User: The target is a PqqD family protein from a Xanthomonadales bacterium.

Target sequence: MYQINPKVLKTPVEDGKILLLEPKTGMYYELDETSCHIFQLLSQGETSESIVQKLVENYDVSNHQAEEDYQLFLQQLIEKNIVFEG

Starting minibinder: MALEDLLDFLKVQVEIVAEQLGIDKEEAEEMLEEVDERFVEALKKNLSKSSSFRNIRYETMKPVFSFFGLEDELKDWKPKIETISIGFRPK

Co-folded model of the target and the binder:
Amino acid sequence: MYQINPKVLKTPVEDGKILLLEPKTGMYYELDETSCHIFQLLSQGETSESIVQKLVENYDVSNHQAEEDYQLFLQQLIEKNIVFEG
Amino acid sequence: MALEDLLDFLKVQVEIVAEQLGIDKEEAEEMLEEVDERFVEALKKNLSKSSSFRNIRYETMKPVFSFFGLEDELKDWKPKIETISIGFRPK
Repeated sequence: MYQINPKVLKTPVEDGKILLLEPKTGMYYELDETSCHIFQLLSQGETSESIVQKLVENYDVSNHQAEEDYQLFLQQLIEKNIVFEG
Repeated sequence: MALEDLLDFLKVQVEIVAEQLGIDKEEAEEMLEEVDERFVEALKKNLSKSSSFRNIRYETMKPVFSFFGLEDELKDWKPKIETISIGFRPK
């Protein structure tokens, strides 16, 4: 199960985007609208399987493509210390 | 966000600012020693006043620049920022 790093500051900005401040590296990260949706599902405790299913239900994407893109996105969040496996 | 985490964020930002402005290592270390909870409180106040992405980047460092008398340099400050995106088309 993946969890949002509680040390990351999250603040909403214009156009449905979220700004993340990561204190270890001093990086600012901007999440676009779609990325914010996935991020919100992670913050709600949704499993990876459930998130992929919701992507298929809400977006014009196959199950295979949603799984691949979600895993790449999740890997980016892990590498940037935004998300960790609990 | 814990006070210690916000202090760490601000200290990393001071290091970035010092590098960008060509401030030498000893002077940068002196600046880091001055970073404390006053800066954290100012940061929180400034973040709560703005929802614009451009303004928030500027406001996060305003307390630091103001304390060190570098307000004129704030206009040219370039934060380390990256966009994270995923290219799904909504139904």

Reply: All structures here are computed models of target and binder, and the binding outcomes are predictions drawn from them, not measurements.

User: What does S85P/G87N do in the binder's C-terminal loop?

Reply: Predicted binding is reduced. In the parent, Ser85 rests against target Asp32 and Gly87 has no lasting contact. The variant cannot be placed reliably, so the cause is unclear, though both mutations restrict backbone freedom.

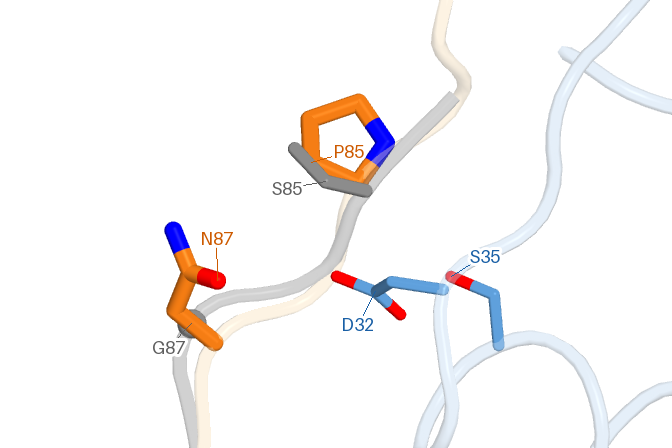
S85P/G87N near target Asp32 and Ser35, with old side chains gray, new ones orange and target residues blue. The close-ups each come from a single predicted structure, whose polar contacts are dashed; the description keeps to bonds found in a majority of the models.

User: And Q13W/P79F, in helix 1 and the loop before the strand?

Reply: It comes out far behind in the prediction. Gln13 originally hydrogen-bonds to the backbone of target Gly26, and Pro79 lies against target Tyr28. No dependable binding arrangement emerges, perhaps because the large rings crowd this patch.

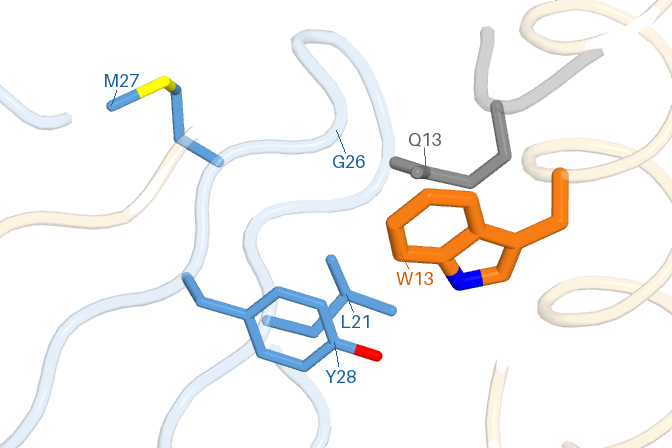
Q13W with target Leu21, Gly26, Met27 and Tyr28.

User: What about F53L/K91E, in helix 4 and at the C-terminus?

Reply: Predicted binding is essentially unchanged. Phe53 touches target Val13, Leu19 and Glu30, while the smaller leucine keeps only Leu19. Lys91's contacts along target residues Val56 to Asp60 shrink to a glancing one with Asp60. The lost contacts seem dispensable, although small gains elsewhere may compensate. The parent stays.

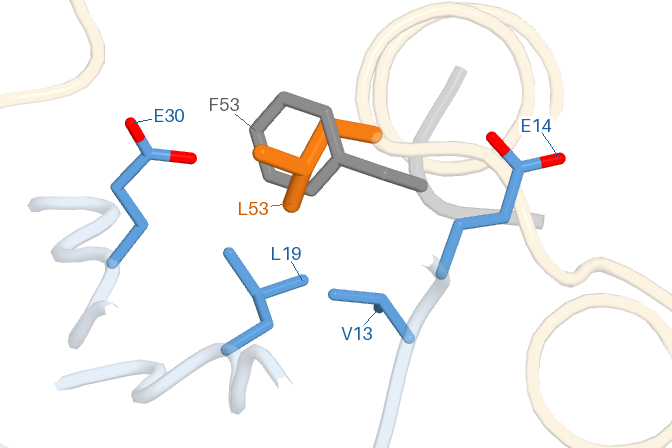
F53L with target Val13, Glu14, Leu19 and Glu30.

User: How does T60I/I84F fare, in helix 4 and the strand?

Reply: The pair is predicted to be harmful. Isoleucine lacks the hydroxyl through which Thr60 bonds to target Tyr28. Phe84 keeps Ile84's contacts with target Tyr29, Leu31, Phe73, Leu77 and Lys80 and adds Gln76, while the following binder loop rearranges. Either mutation could be responsible.

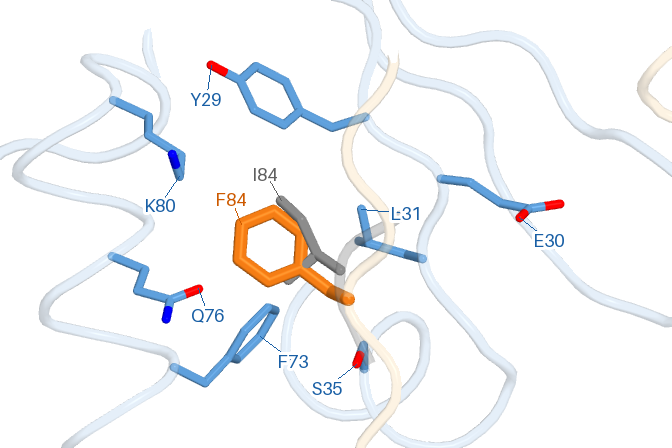
I84F among target Tyr29, Leu31, Phe73, Gln76 and Lys80.

User: What happens with D5E/D8F in helix 1?

Reply: This variant falls behind in the prediction. Asp5 sits against target Lys7, and Asp8 only grazes target Pro23. The variant's placement is too uncertain to show what replaces those contacts.

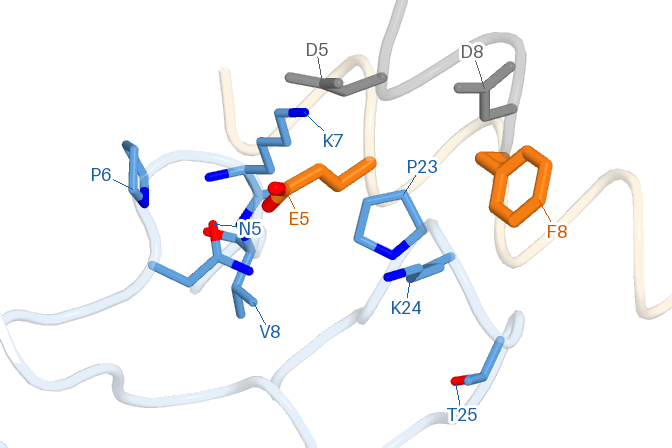
D5E/D8F overlaid on the parent's pose, near target Lys7 and Pro23.

User: And P79M/I84Y?

Reply: Predicted binding drops. Met79 touches target Tyr28 as proline does. Tyr84 hydrogen-bonds to target Gln76 but loses Leu77 and Lys80, and binder helix 1 loses some contact with target Gly26. A hydroxyl may suit the largely nonpolar pocket around residue 84 poorly, but its effect is not isolated.

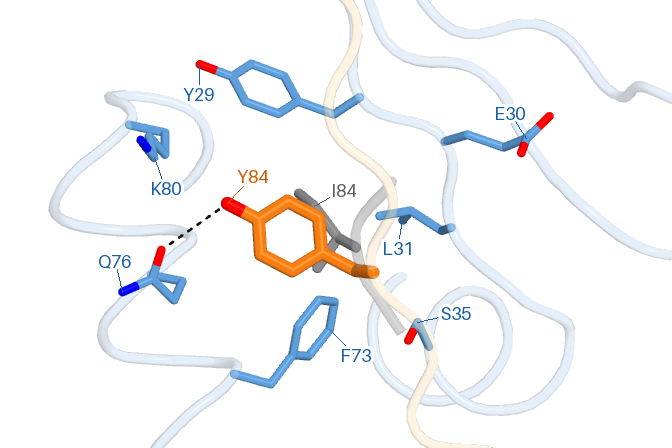
I84Y among target Tyr29, Leu31, Phe73 and Gln76.

User: What about D8Y/I56L, in helices 1 and 4?

Reply: It is predicted to be harmful. The parent's Ile56 leans on target Leu19, but the variant has no trustworthy docked position. Both variants with a ring at binder position 8 share this problem, suggesting that aromatics fit poorly beside target Pro23, though each carries another mutation.

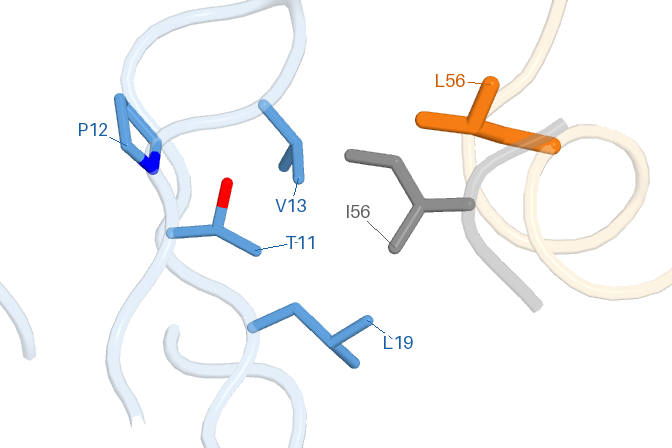
I56L with target Thr11, Pro12, Val13 and Leu19.

User: What does S51D/S52A do, in the loop before helix 4?

Reply: Predicted binding is greatly reduced. Ser51 originally shares a backbone hydrogen bond with target Glu14, and Ser52 brushes target Val13 and Glu14. Aspartate might repel that glutamate, but the modeled placement is too doubtful to tell.

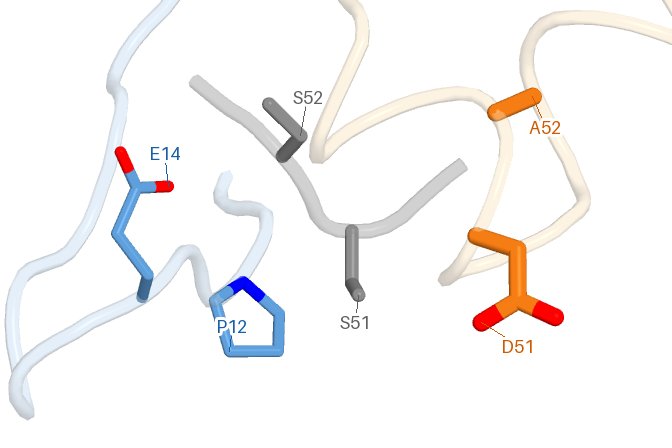
S51D/S52A overlaid on the parent's pose, near target Pro12 and Glu14.

User: And D8E/R57Y, in helices 1 and 4?

Reply: It comes out ahead in the prediction and becomes the parent. Two marginal contacts firm up: the longer Glu8 settles against target Pro23, and Tyr57 lies against target Tyr28, which arginine hardly reaches. Extra reach and ring-to-ring packing may both contribute.

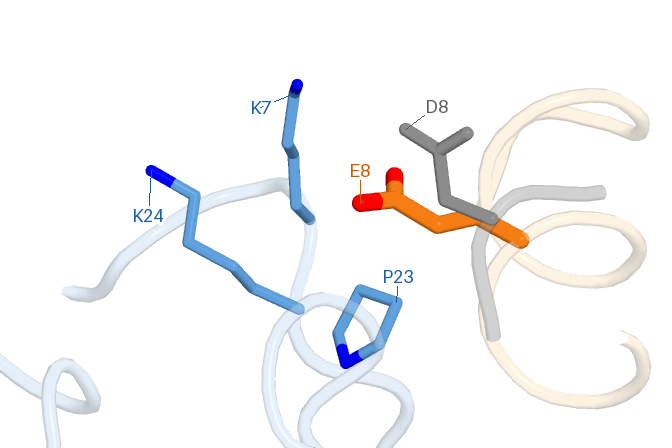
D8E with target Lys7, Pro23 and Lys24.

User: What about D5L/I84F?

Reply: Predicted binding is improved, and both mutations carry forward. Where Asp5 meets only target Lys7, leucine also reaches the nonpolar Leu9 and Pro23. Phe84 again adds target Gln76, here losing Leu77, and gains a backbone bond to Asp32. Since I84F also appears in the losing T60I/I84F, its own contribution is uncertain.

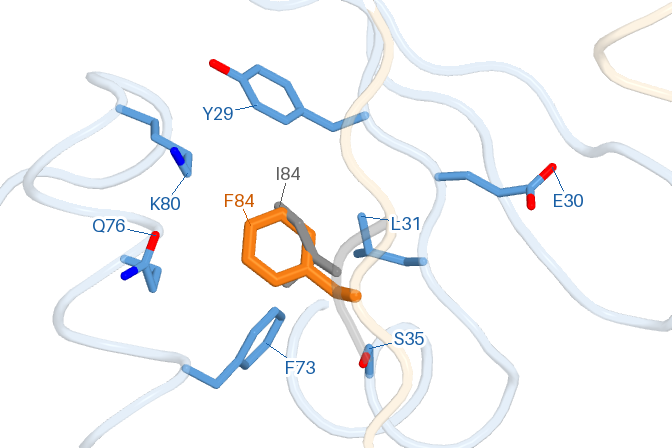
I84F with target Tyr29, Leu31, Phe73, Gln76 and Lys80.

User: How does L5I/S50L compare, in helix 1 and the loop before helix 4?

Reply: It lands far behind in the prediction. Ile5 touches the same target residues as leucine. Leu50 gives up serine's backbone bond to target Glu14 and merely skims Pro12. Bulk may disturb that binder loop, or isoleucine may suit the helix less well; the contacts do not settle it.

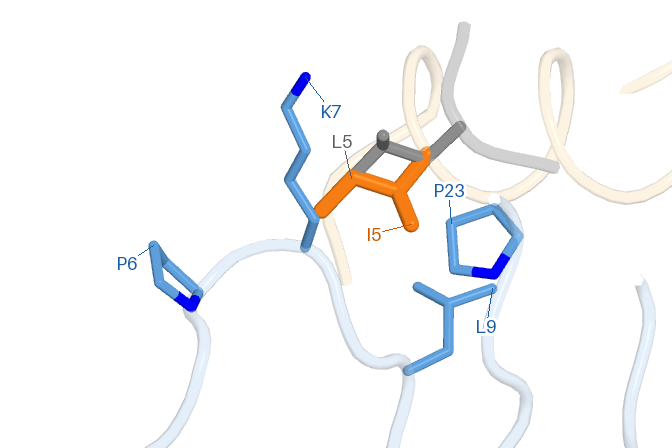
L5I with target Pro6, Lys7, Leu9 and Pro23.

User: And F88Y/R89S in the C-terminal loop?

Reply: This pair is predicted to be harmless, with no clear gain, so the parent stays. Tyr88 keeps phenylalanine's contacts with target Thr34, Leu55, Tyr59 and Val61, trading Gln65 and Ala66 for a hydrogen bond to Asp69. Ser89 retains the bond to target Asp60, which uses only backbone atoms.

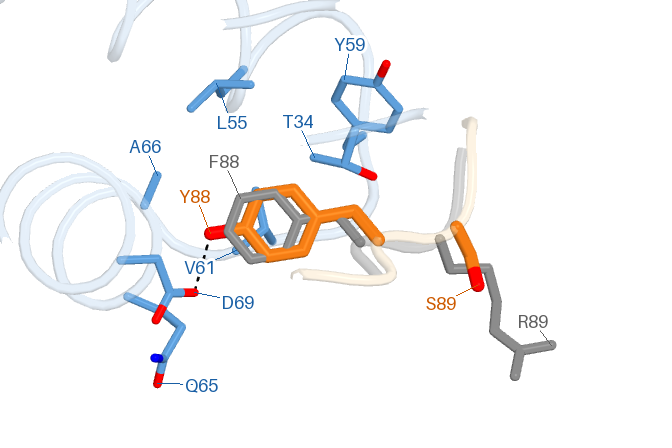
F88Y/R89S with target Thr34, Leu55, Tyr59, Val61 and Asp69.

User: What does L5V/I86N do, in helix 1 and the C-terminal loop?

Reply: Predicted binding falls sharply. The shorter Val5 no longer reaches target Pro23. Asn86 hydrogen-bonds to target Ser35 but loses isoleucine's contact with Phe73. Both mutations remove nonpolar contact, which the new bond apparently cannot replace.

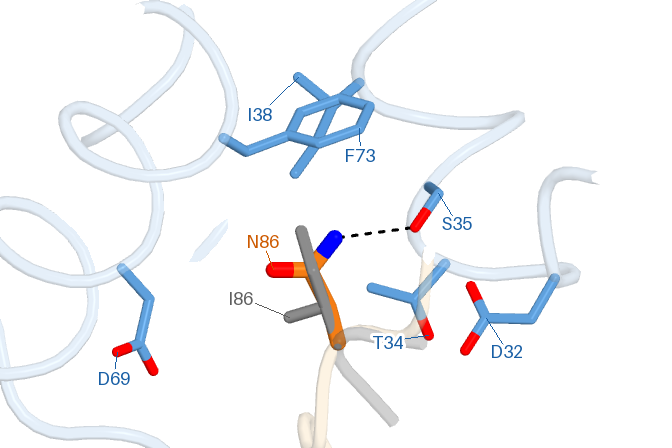
I86N with target Asp32, Thr34, Ser35 and Phe73.

User: What about S52N/F88Y?

Reply: It is predicted to be very harmful. Ser52 rests on target Glu14, whereas asparagine finds no stable partner. Tyr88 makes the same contacts as in the neutral F88Y/R89S, so S52N is the likelier cause, perhaps through a change in loop shape.

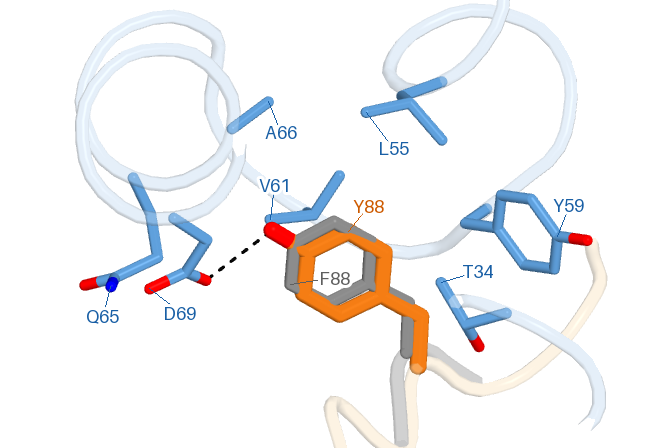
F88Y with target Thr34, Leu55, Tyr59, Val61 and Asp69.

User: And Q13I/S51A?

Reply: Predicted binding is much reduced. Ala51 preserves the backbone bond to target Glu14. Ile13 loses both glutamine's hydrogen bond to target Gly26 and its contact with Tyr28, and neighboring binder residues Glu8 and Phe9 shed contacts too. That points toward Gln13 anchoring helix 1, without isolating it.

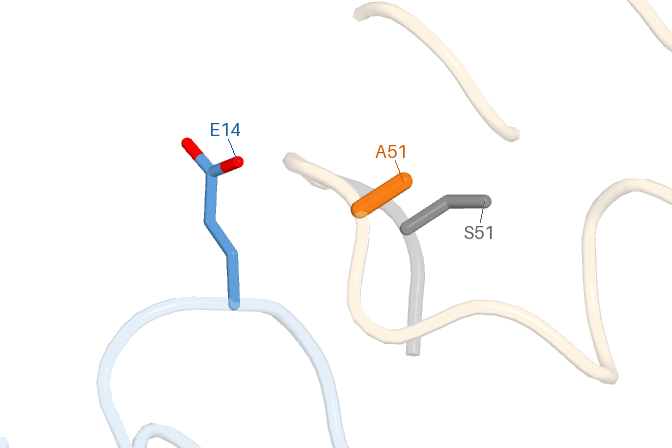
S51A beside target Glu14.

User: How does S50A/K80P fare, in the loops before helix 4 and the strand?

Reply: It is predicted to be helpful and becomes the parent. Binder Pro80 keeps lysine's contact with target Met27 and restores a backbone bond to Tyr28, possibly by stiffening the strand's entrance. Ala50 only brushes target Val13, and binder residues 50 to 52 release target Glu14, while Phe53 gains target Val13, Lys17 and Ile18. Those Glu14 bonds thus look dispensable.

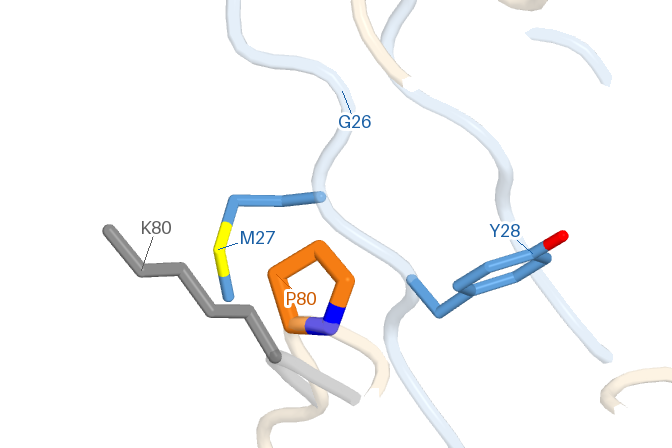
K80P with target Gly26, Met27 and Tyr28.

User: What about M61L/I81V, in helix 4 and the strand?

Reply: It comes out well behind in the prediction. Met61 has no persistent target contact, and leucine just grazes target Tyr28. Val81 touches Tyr28 instead of isoleucine's partner, target Glu30. Binder Phe53 and Tyr57 also lose contacts, hinting at altered packing between helix and strand, though these shifts hardly explain so large a drop.

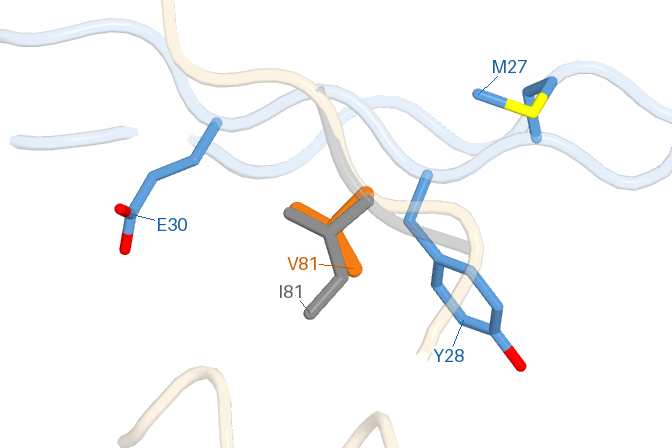
I81V with target Met27, Tyr28 and Glu30.

User: Which design is best overall, and what does this target want?

Reply: The best carries D5L/D8E/S50A/R57Y/K80P/I84F and comes out far ahead of the start in the prediction, with a confidently modeled interface.

Final sequence: MALELLLEFLKVQVEIVAEQLGIDKEEAEEMLEEVDERFVEALKKNLSKASSFRNIYYETMKPVFSFFGLEDELKDWKPPIETFSIGFRPK

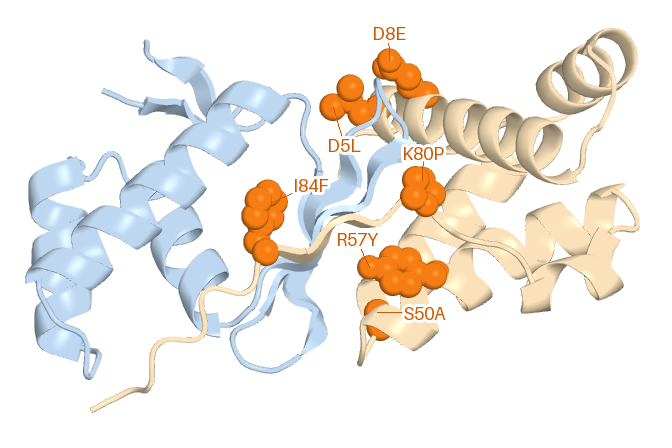
The final complex, with the target pale blue, the binder pale orange and side chains that differ from the start as orange spheres.

Reply: The predictions favor a binder strand paired with the target's backbone from Tyr28 to Asp32, entered through Pro80. Binder positions 84, 86 and 88 follow with nonpolar side chains: phenylalanine by target Tyr29, Leu31 and Phe73, isoleucine against Phe73, and an aromatic by Leu55, Tyr59 and Val61.

On the binder's helices, they favor Leu5 and Glu8 around target Pro23, Gln13 bonding to target Gly26, and Tyr57 against target Tyr28. Binder positions 53, 89 and 91 appear more tolerant.

Because the mutations come in pairs, the cautions are tentative. The predictions disfavor rings at binder position 8, beta-branched residues at 5, losing the amide at 13, polar replacements at 84 or 86, larger side chains at 50 to 52, and changing Ser85 with Gly87 or Met61 with Ile81.